The target is a DUF1735 domain-containing protein from Flavobacteriia.

Target sequence: MKKTFLFLLLILAFISACEKDDFCLQNPVTPRLVITFFDDTNRETPKKVQRFSLIAEGVVDSLFTNISTLDSVAIPLNPNALETKYTLKKNTVNGATVDNEIATFTITYDTEQEYVSRSCGYKVIFKNVAFSADANTWITEFTPTTLTTIDNQNSAHVQIFH

Starting nanobody, numbered sequentially: QVQLQESGGGLVQPGGSLRLSCAASGSISNIFAIGWYRQVPGKERELVATIIHGTKPAFADSARGRFTISRGNAKNTVYLQMNNLKPEDTAVYYCWSFDVGHSFSATWGQGTQVTVSS

Predicted structure:
């Protein structure tokens, strides 16, 4: 009886420990849009953006401001909307507010929840993705203009030449 | 939702140092950026330093070389080390984060006052 009761207690402890298979080993993070920047006159040469600033429209505050070390960014898309719009600035003169070169870059898409696993739940992926830029003074071209799916961020999605 | 609590502000003489701390709590599973802004009354908030996931820390020109930003071993704490402080560094310093998981929005701390004065 005492040994049987102790054995049952050990089994109950085991069952409780086995419930901890809820760890998500995959990062179920909604993928970011990876943009790479290249020199327009030498299109295989990465080109850092001088004093780069990124502002998401509909969001009160800048994501980051006046960063000069980037020739690649991974930026979020809004999973609760069918559009994300960014103001991209480069500042070649005297700081963030004077003589900035400004471009508005728009990403449109459908969203789809993708099941990952019981422990990870769902992530949002983006389908039927289209890119556009308003008239601007610094983005010469970008490619591609559409993508079928963004479901990971393992490689660049869009190249911007400037 | 993410909640941010700053500490470490105060009064310091020119040339002195302060270390600000920001503790993040709540739903912190998908923070894209975390860092520090400052605001002088009547002026817009300005970036001081930021950590953006997947990049090296970035600094405003006024802070470069004097300030450093780091994460604590406790994954939910960010520090701003401010050295060689000047009167023009006097401001309210805000911890700031951008969450992309739940709300696609910024969260601000309540702010901590830094005063550099003799």
């Amino acid at each position: 009886m005492k040994k049987t009761f102790l054995f049952l207690l050990l089994i109950l402890a085991f069952i409780s420990a086995c419930e901890k298979d809820d760890f998500c080993l995959q990062n179920p993070v909604t993928p970011r849009l990876v943009i790479t920047f290249f020199d327009d006159t030498n299109r295989e040469t990465p080109k850092k953006v001088q004093r780069f600033s990124l502002i998401a429209e509909g969001v009160v505050d800048s994501l980051f401001t006046n960063i000069s070390t980037l020739d690649s960014v991974a930026i979020p898309l809004n999973p609760n909307a069918l559009e994300t719009k960014y103001t991209l600035k480069k500042n070649t003169v005297n700081g963030a507010t004077v003589d900035n070169e400004i471009a508005t870059f728009t990403i449109t898409y459908d969203t789809e929840q993708e099941y990952v696993s019981r422990s990870c739940g769902y992530k949002v992926i983006f389908k039927n993705v289209a890119f556009s830029a308003d008239a601007n003074t610094w983005i010469t071209e970008f490619t591609p203009t559409t993508l079928t799916t963004i479901d990971n961020q393992n490689s660049a999605h869009v190249q911007i030449f400037h | 939702q993410v909640q941010l609590q700053e500490s470490g502000g105060g009064l310091v003489q020119p040339g002195g140092s302060l270390r600000l701390s920001c503790a993040a709590s709540g739903s912190i599973s998908n923070i894209f950026a975390i860092g520090w802004y400052r605001q002088v009354p009547g002026k817009e908030r300005e970036l001081v330093a930021t950590i953006i996931h997947g990049t090296k820390p970035a600094f405003a020109d006024s802070a470069r070389g004097r300030f450093t930003i780091s994460r604590g071993n406790a994954k939910n704490t960010v520090y701003l080390q401010m050295n060689n402080l000047k009167p023009e560094d006097t401001a309210v310093y805000y911890c700031w984060s951008f969450d992309v998981g739940h709300s696609f929005s910024a969260t601000w701390g309540q702010g901590t006052q830094v005063t550099v004065s003799s």

Every structure here, and every verdict on whether binding improves, weakens or holds steady, is computed rather than measured.

Q: The binder's F32, in CDR1, rests against target R32, L63, F64 and P76. Its A58 (CDR2) meets target I67, and its F98 (CDR3) meets target V59 and L63. What do F32Y, A58D and F98M do?

A: Together they are predicted to be neutral, so the starting design stays. The pose shifts, and Y32 hydrogen-bonds to the backbone of target A74. M98 keeps the old partners, suggesting that a flexible hydrophobic chain can replace that ring.

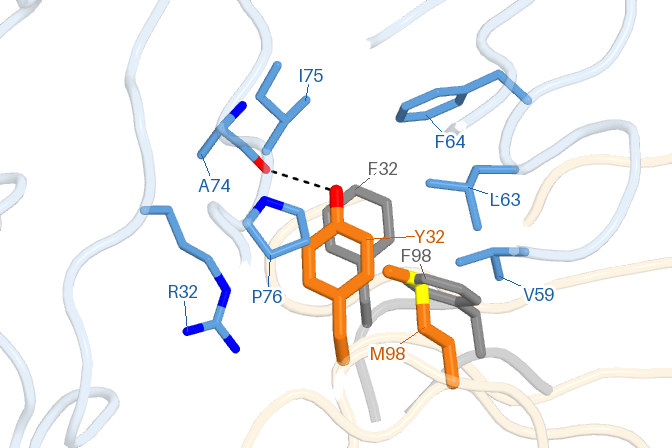
F32Y and F98M near target R32, V59, L63 and A74, with old side chains gray, new ones orange and target residues blue. Only one of the repeated predictions is pictured each time, with dashes for its possible hydrogen bonds; the text goes by what most predictions agree on, which may be fewer bonds.

Q: Binder T55, in CDR2, lies against target L70. What happens with T55I and F32R?

A: Predicted affinity falls sharply, and no reliable complex emerges. An arginine facing the target's own R32 and its hydrophobic neighbors could be repelled, though T55I may contribute.

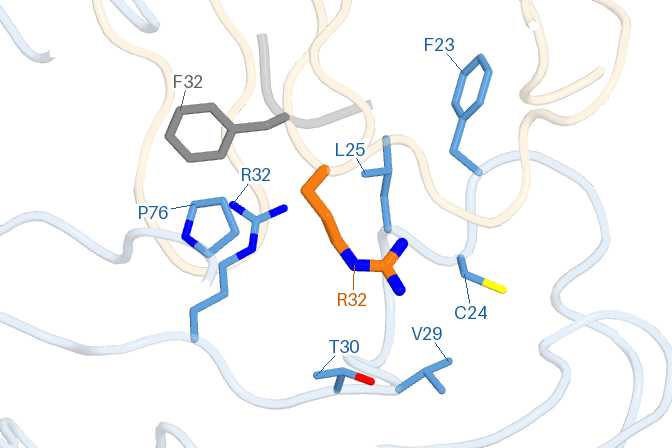
F32R with target T30, R32 and P76.

Q: In CDR3, binder F104 covers target P76, L77, N78 and T84, while A106 grazes target D61. Binder A33 has no stable partner. How do A33Y, F98Y, F104N and A106Q fare?

A: This mutant is predicted to bind much worse, and its placement is uncertain. Losing the ring at 104 is one plausible cause among the four substitutions.

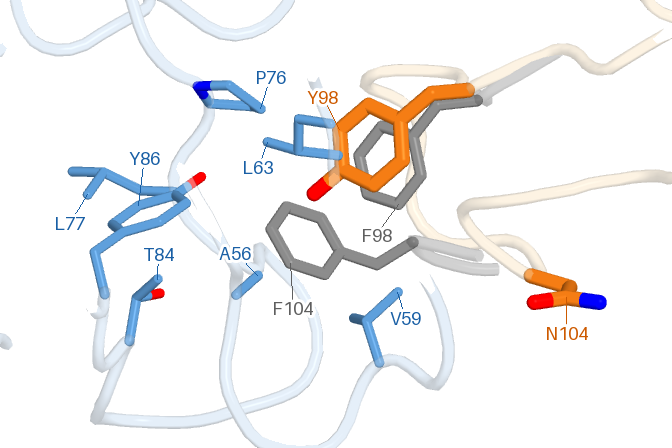
F104N and F98Y on the earlier pose, with target V59, L63, P76 and T84.

Q: Binder K56, in CDR2, makes no lasting contact. What about K56Q, F104W and A106S?

A: Predicted affinity rises greatly, making this the best design so far. W104 keeps the phenylalanine's partners and reaches target Y86, S106 hydrogen-bonds to target D61, and Q56 brushes target I67 and T69. The broader ring and the added hydrogen bond may both help.

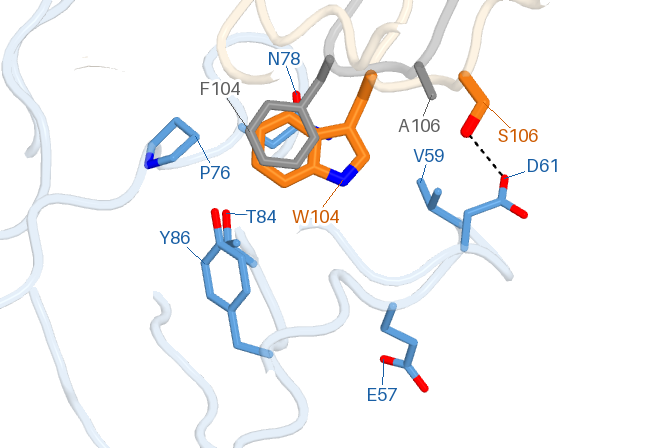
F104W and A106S with target D61, P76, N78 and Y86.

Q: Binder T50 hydrogen-bonds to the backbone of target L63, and binder S105 skims target V59. How does the best design so far respond to T50N, W104D and S105T?

A: It is predicted to bind far worse, with no dependable pose. Aspartate offers a charge where tryptophan covered a largely nonpolar surface, which is probably costly.

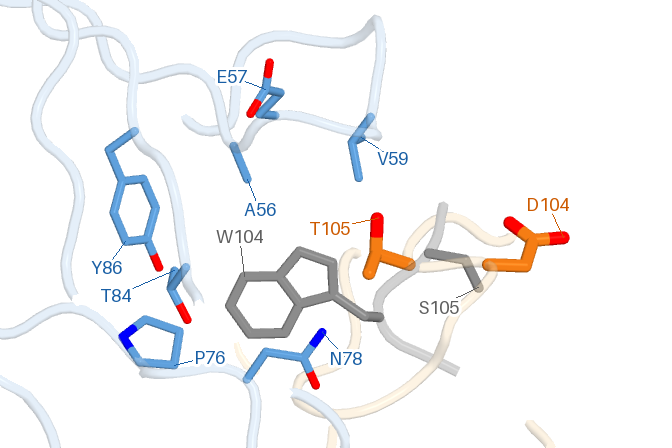
W104D and S105T on the earlier pose, with target V59, P76 and Y86.

Q: Binder F32 now lies on target R32, L63, I75 and P76, and W104 spans the patch from target P76 to Y86. What follows from F32Q and W104L?

A: The pair is predicted to be strongly deleterious. In a shifted pose, Q32 hydrogen-bonds to target R32 but loses L63 and I75, while L104 retains only target N78. One hydrogen bond apparently cannot repay so much lost packing.

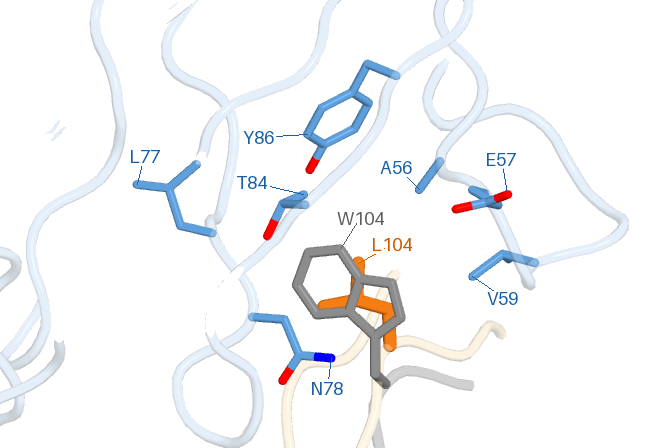
W104L with target L77, N78, T84 and Y86.

Q: Binder F59, in CDR2, lightly touches target T65 and N66, and S106 bonds to target D61. What comes of F32L, F59Y, S105R and S106V?

A: The mutant is far inferior by the score and cannot be placed reliably. Leucine offers less surface than phenylalanine, and valine lacks serine's hydroxyl, but neither can be singled out.

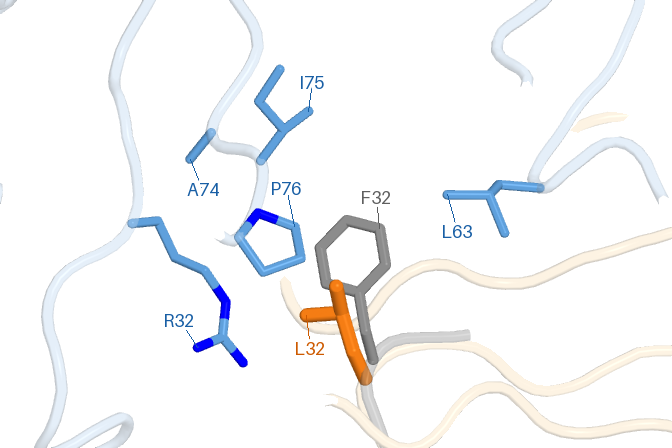
F32L on the earlier pose, with target R32, L63, I75 and P76.

Q: Binder A33 just reaches target L63, and the backbone of G101, in CDR3, hydrogen-bonds to target N80. What is the effect of A33L and G101V?

A: Predicted affinity falls. V101 keeps the backbone bond, but L33 finds no stable partner, and the pose moves, breaking a salt bridge between binder D61 and target R51. Added bulk may disturb how the binder sits.

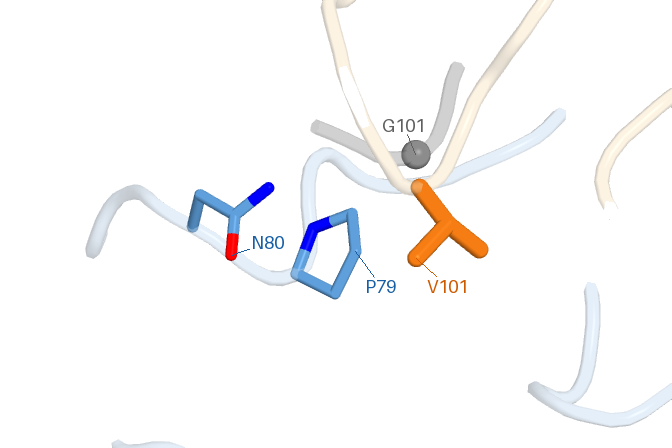
G101V with target P79 and N80.

Q: Binder F98 now contacts target A56, V59 and L63. What if F59G, F98L and W104Y are combined?

A: Binding is predicted to be much worse, and no convincing pose appears. All three side chains shrink, so lost packing is a reasonable guess, even though 104 stays aromatic.

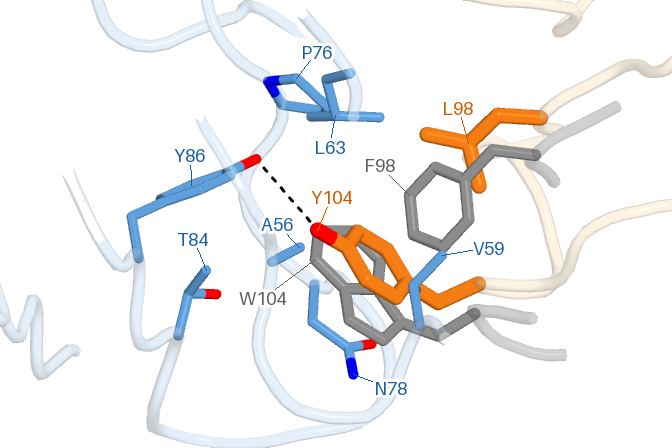
W104Y and F98L with target V59, L63, P76 and Y86.

Q: Binder I52, in CDR2, sits against target F64, and G101 has its backbone bond to target N80. How do I52V and G101Y compare?

A: Predicted affinity is about the same, and neither substitution is kept. V52 still meets target F64, while Y101 only skirts target T30, P79, N80 and Y122. Position 101 seems to have room for bulk, which casts suspicion on A33L, or on valine's branching, in the earlier pair.

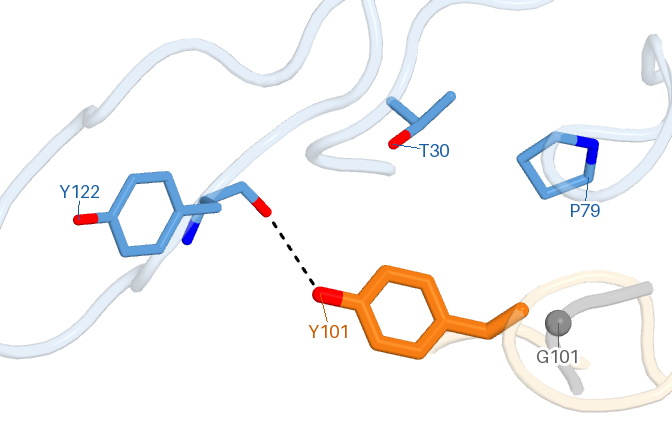
G101Y with target T30, P79 and Y122.

Q: Binder V100 leans on target P76, near F98 on target V59 and L63. What do F98L and V100M bring?

A: They are predicted to be highly deleterious. M100 extends to target L63 and Y86, but L98 loses target A56, binder F32 loses target I75, and binder G101 loses its backbone bond. Reshaping this cluster seems to unsettle its neighbors.

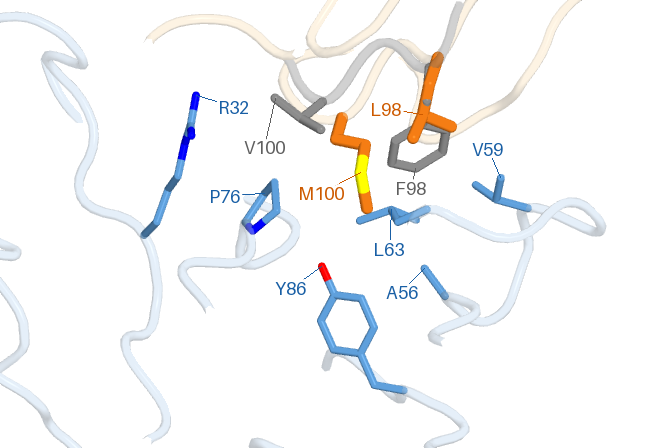
V100M and F98L with target A56, L63, P76 and Y86.

Q: Binder F32 lies beside positively charged target R32, and W104 covers the patch around target P76. What about F32D with W104I?

A: Predicted affinity drops steeply. The pose shifts and D32 forms a salt bridge with target R32, but it gives up L63 and I75, while I104 holds only target V59 and N78. The charge pair probably cannot offset the loss of both rings.

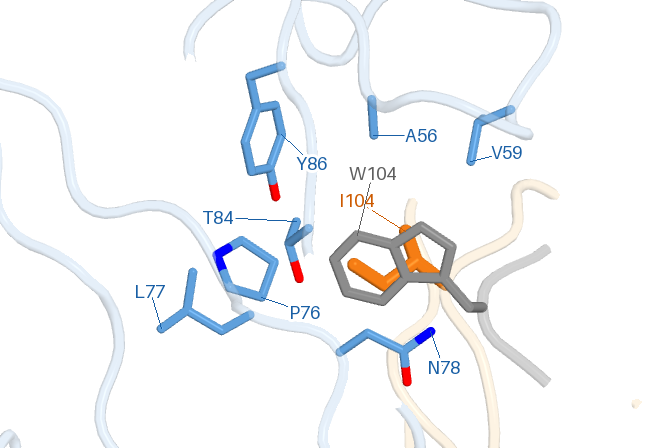
W104I with target V59, P76, N78 and Y86.

Q: Binder H53, in CDR2, now contacts target P28. Binder A58 meets target I67, and W96, in CDR3, meets target D61 and L63. How do H53N, A58R and W96N perform?

A: The set is predicted to be neutral and is not carried forward. In a shifted pose, N53 hydrogen-bonds to target R32 and the A74 backbone, R58 adds target L70, and N96 loses stable contact. Either W96 matters little or the gains mask its loss.

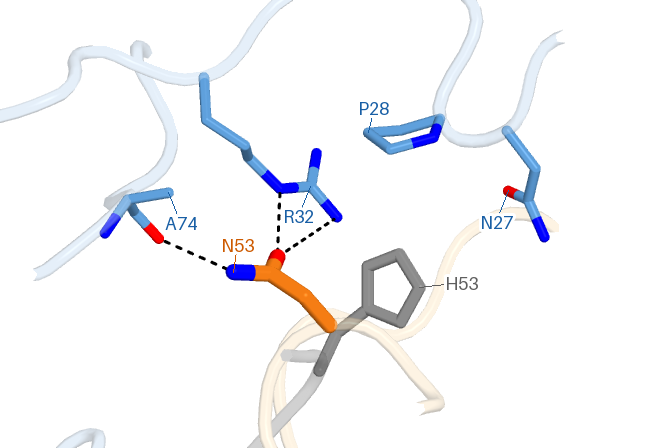
H53N with target P28, R32 and A74.

Q: Binder I52 meets target F64, and W96 and F98 share target L63. What results from I52T, W96L and F98P?

A: The mutant is predicted to bind far worse, without a trustworthy pose. Proline removes the ring at 98 and may distort the CDR3 backbone, while threonine makes 52 more polar.

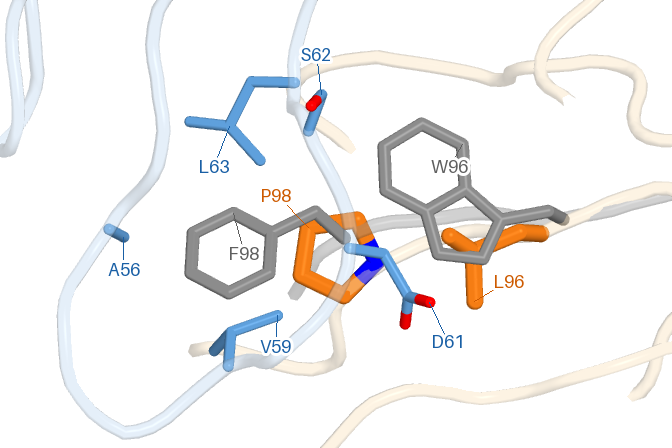
W96L and F98P on the earlier pose, with target V59, D61 and L63.

Q: With binder F32 on target R32, L63, I75 and P76, and H53 on target P28, what do F32W and H53D do?

A: They are predicted to be beneficial, and this becomes the best design so far. The pose shifts, and W32 adds target F64 and a hydrogen bond to the A74 backbone. D53 forms a salt bridge with target R32 and a hydrogen bond with target Q153. Supplying the charge from 53 likely works because it leaves a ring at 32.

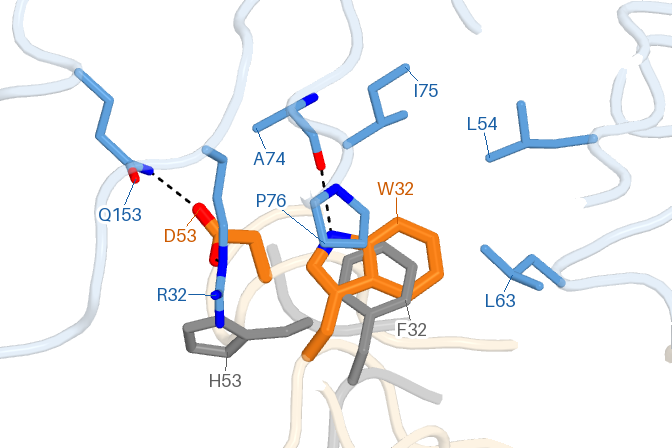
F32W and H53D with target R32, A74, I75 and Q153.

Q: Binder I52 now contacts target F64 and V73, and H102 grazes target N80. Binder I28 and S103 have no regular partners. What about I28T, I52L, H102P and S103P?

A: The mutant is predicted to bind better and becomes the best design so far. L52 trades target V73 for L70, and the backbone of binder F59 gains hydrogen bonds to target S68 and T69. T28 and the prolines make little or no contact. CDR2 may sit better, or the prolines may stiffen CDR3.

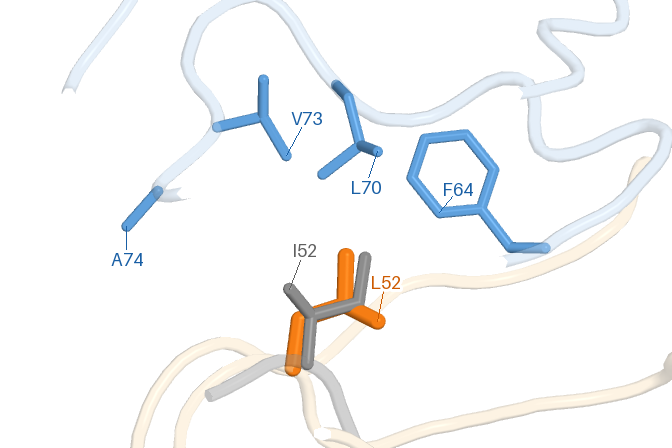
I52L with target F64, L70 and V73.

Q: Binder L52 lies on target F64 and L70, and F98 now covers target V59, D61, S62 and L63. How do L52N and F98I fare?

A: Predicted affinity falls a long way. N52 merely brushes target F64 and A74, and I98 keeps only target L63. Both appear to surrender useful hydrophobic packing.

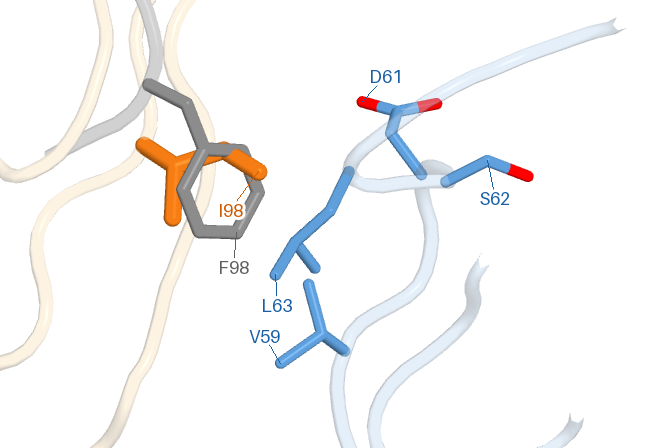
F98I with target V59, D61, S62 and L63.

The overall best design carries I28T, F32W, I52L, H53D, K56Q, H102P, S103P, F104W and A106S. It has a confidently modelled interface and is predicted to bind far better than the start.

Final sequence: QVQLQESGGGLVQPGGSLRLSCAASGSTSNIWAIGWYRQVPGKERELVATILDGTQPAFADSARGRFTISRGNAKNTVYLQMNNLKPEDTAVYYCWSFDVGPPWSSTWGQGTQVTVSS

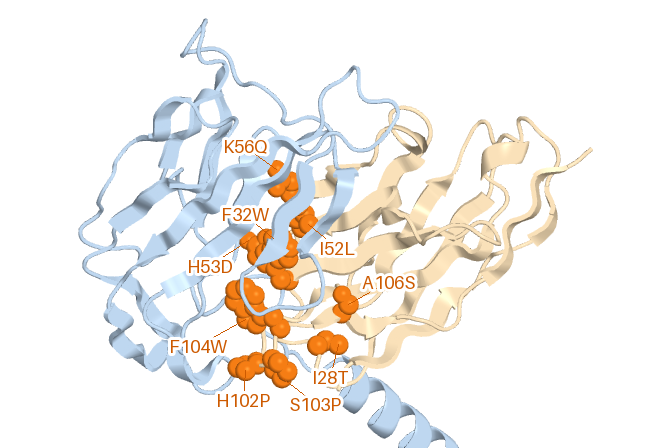
The final complex, with the target pale blue, the binder pale orange and side chains that differ from the start as orange spheres.

Since substitutions always came in groups, each position's role is an inference. The predictions favor tryptophan at binder 32, against target R32, L63, F64, I75 and P76, and at binder 104, against the patch including target P76, L77, N78 and Y86. They favor phenylalanine at 98, over target V59 and L63, with methionine apparently tolerated, and an aliphatic side chain such as leucine at 52, against target F64. Around this hydrophobic core, they favor aspartate at binder 53 for target R32 and serine at binder 106 beside target D61.

They disfavor nonaromatic residues at binder 32, smaller ones at 104, polar ones at 52, and leucine, isoleucine, proline or tyrosine at 98. Enlarging binder A33 also looks risky. Polar contacts are predicted to serve best when added beside the large rings, leaving those rings in place.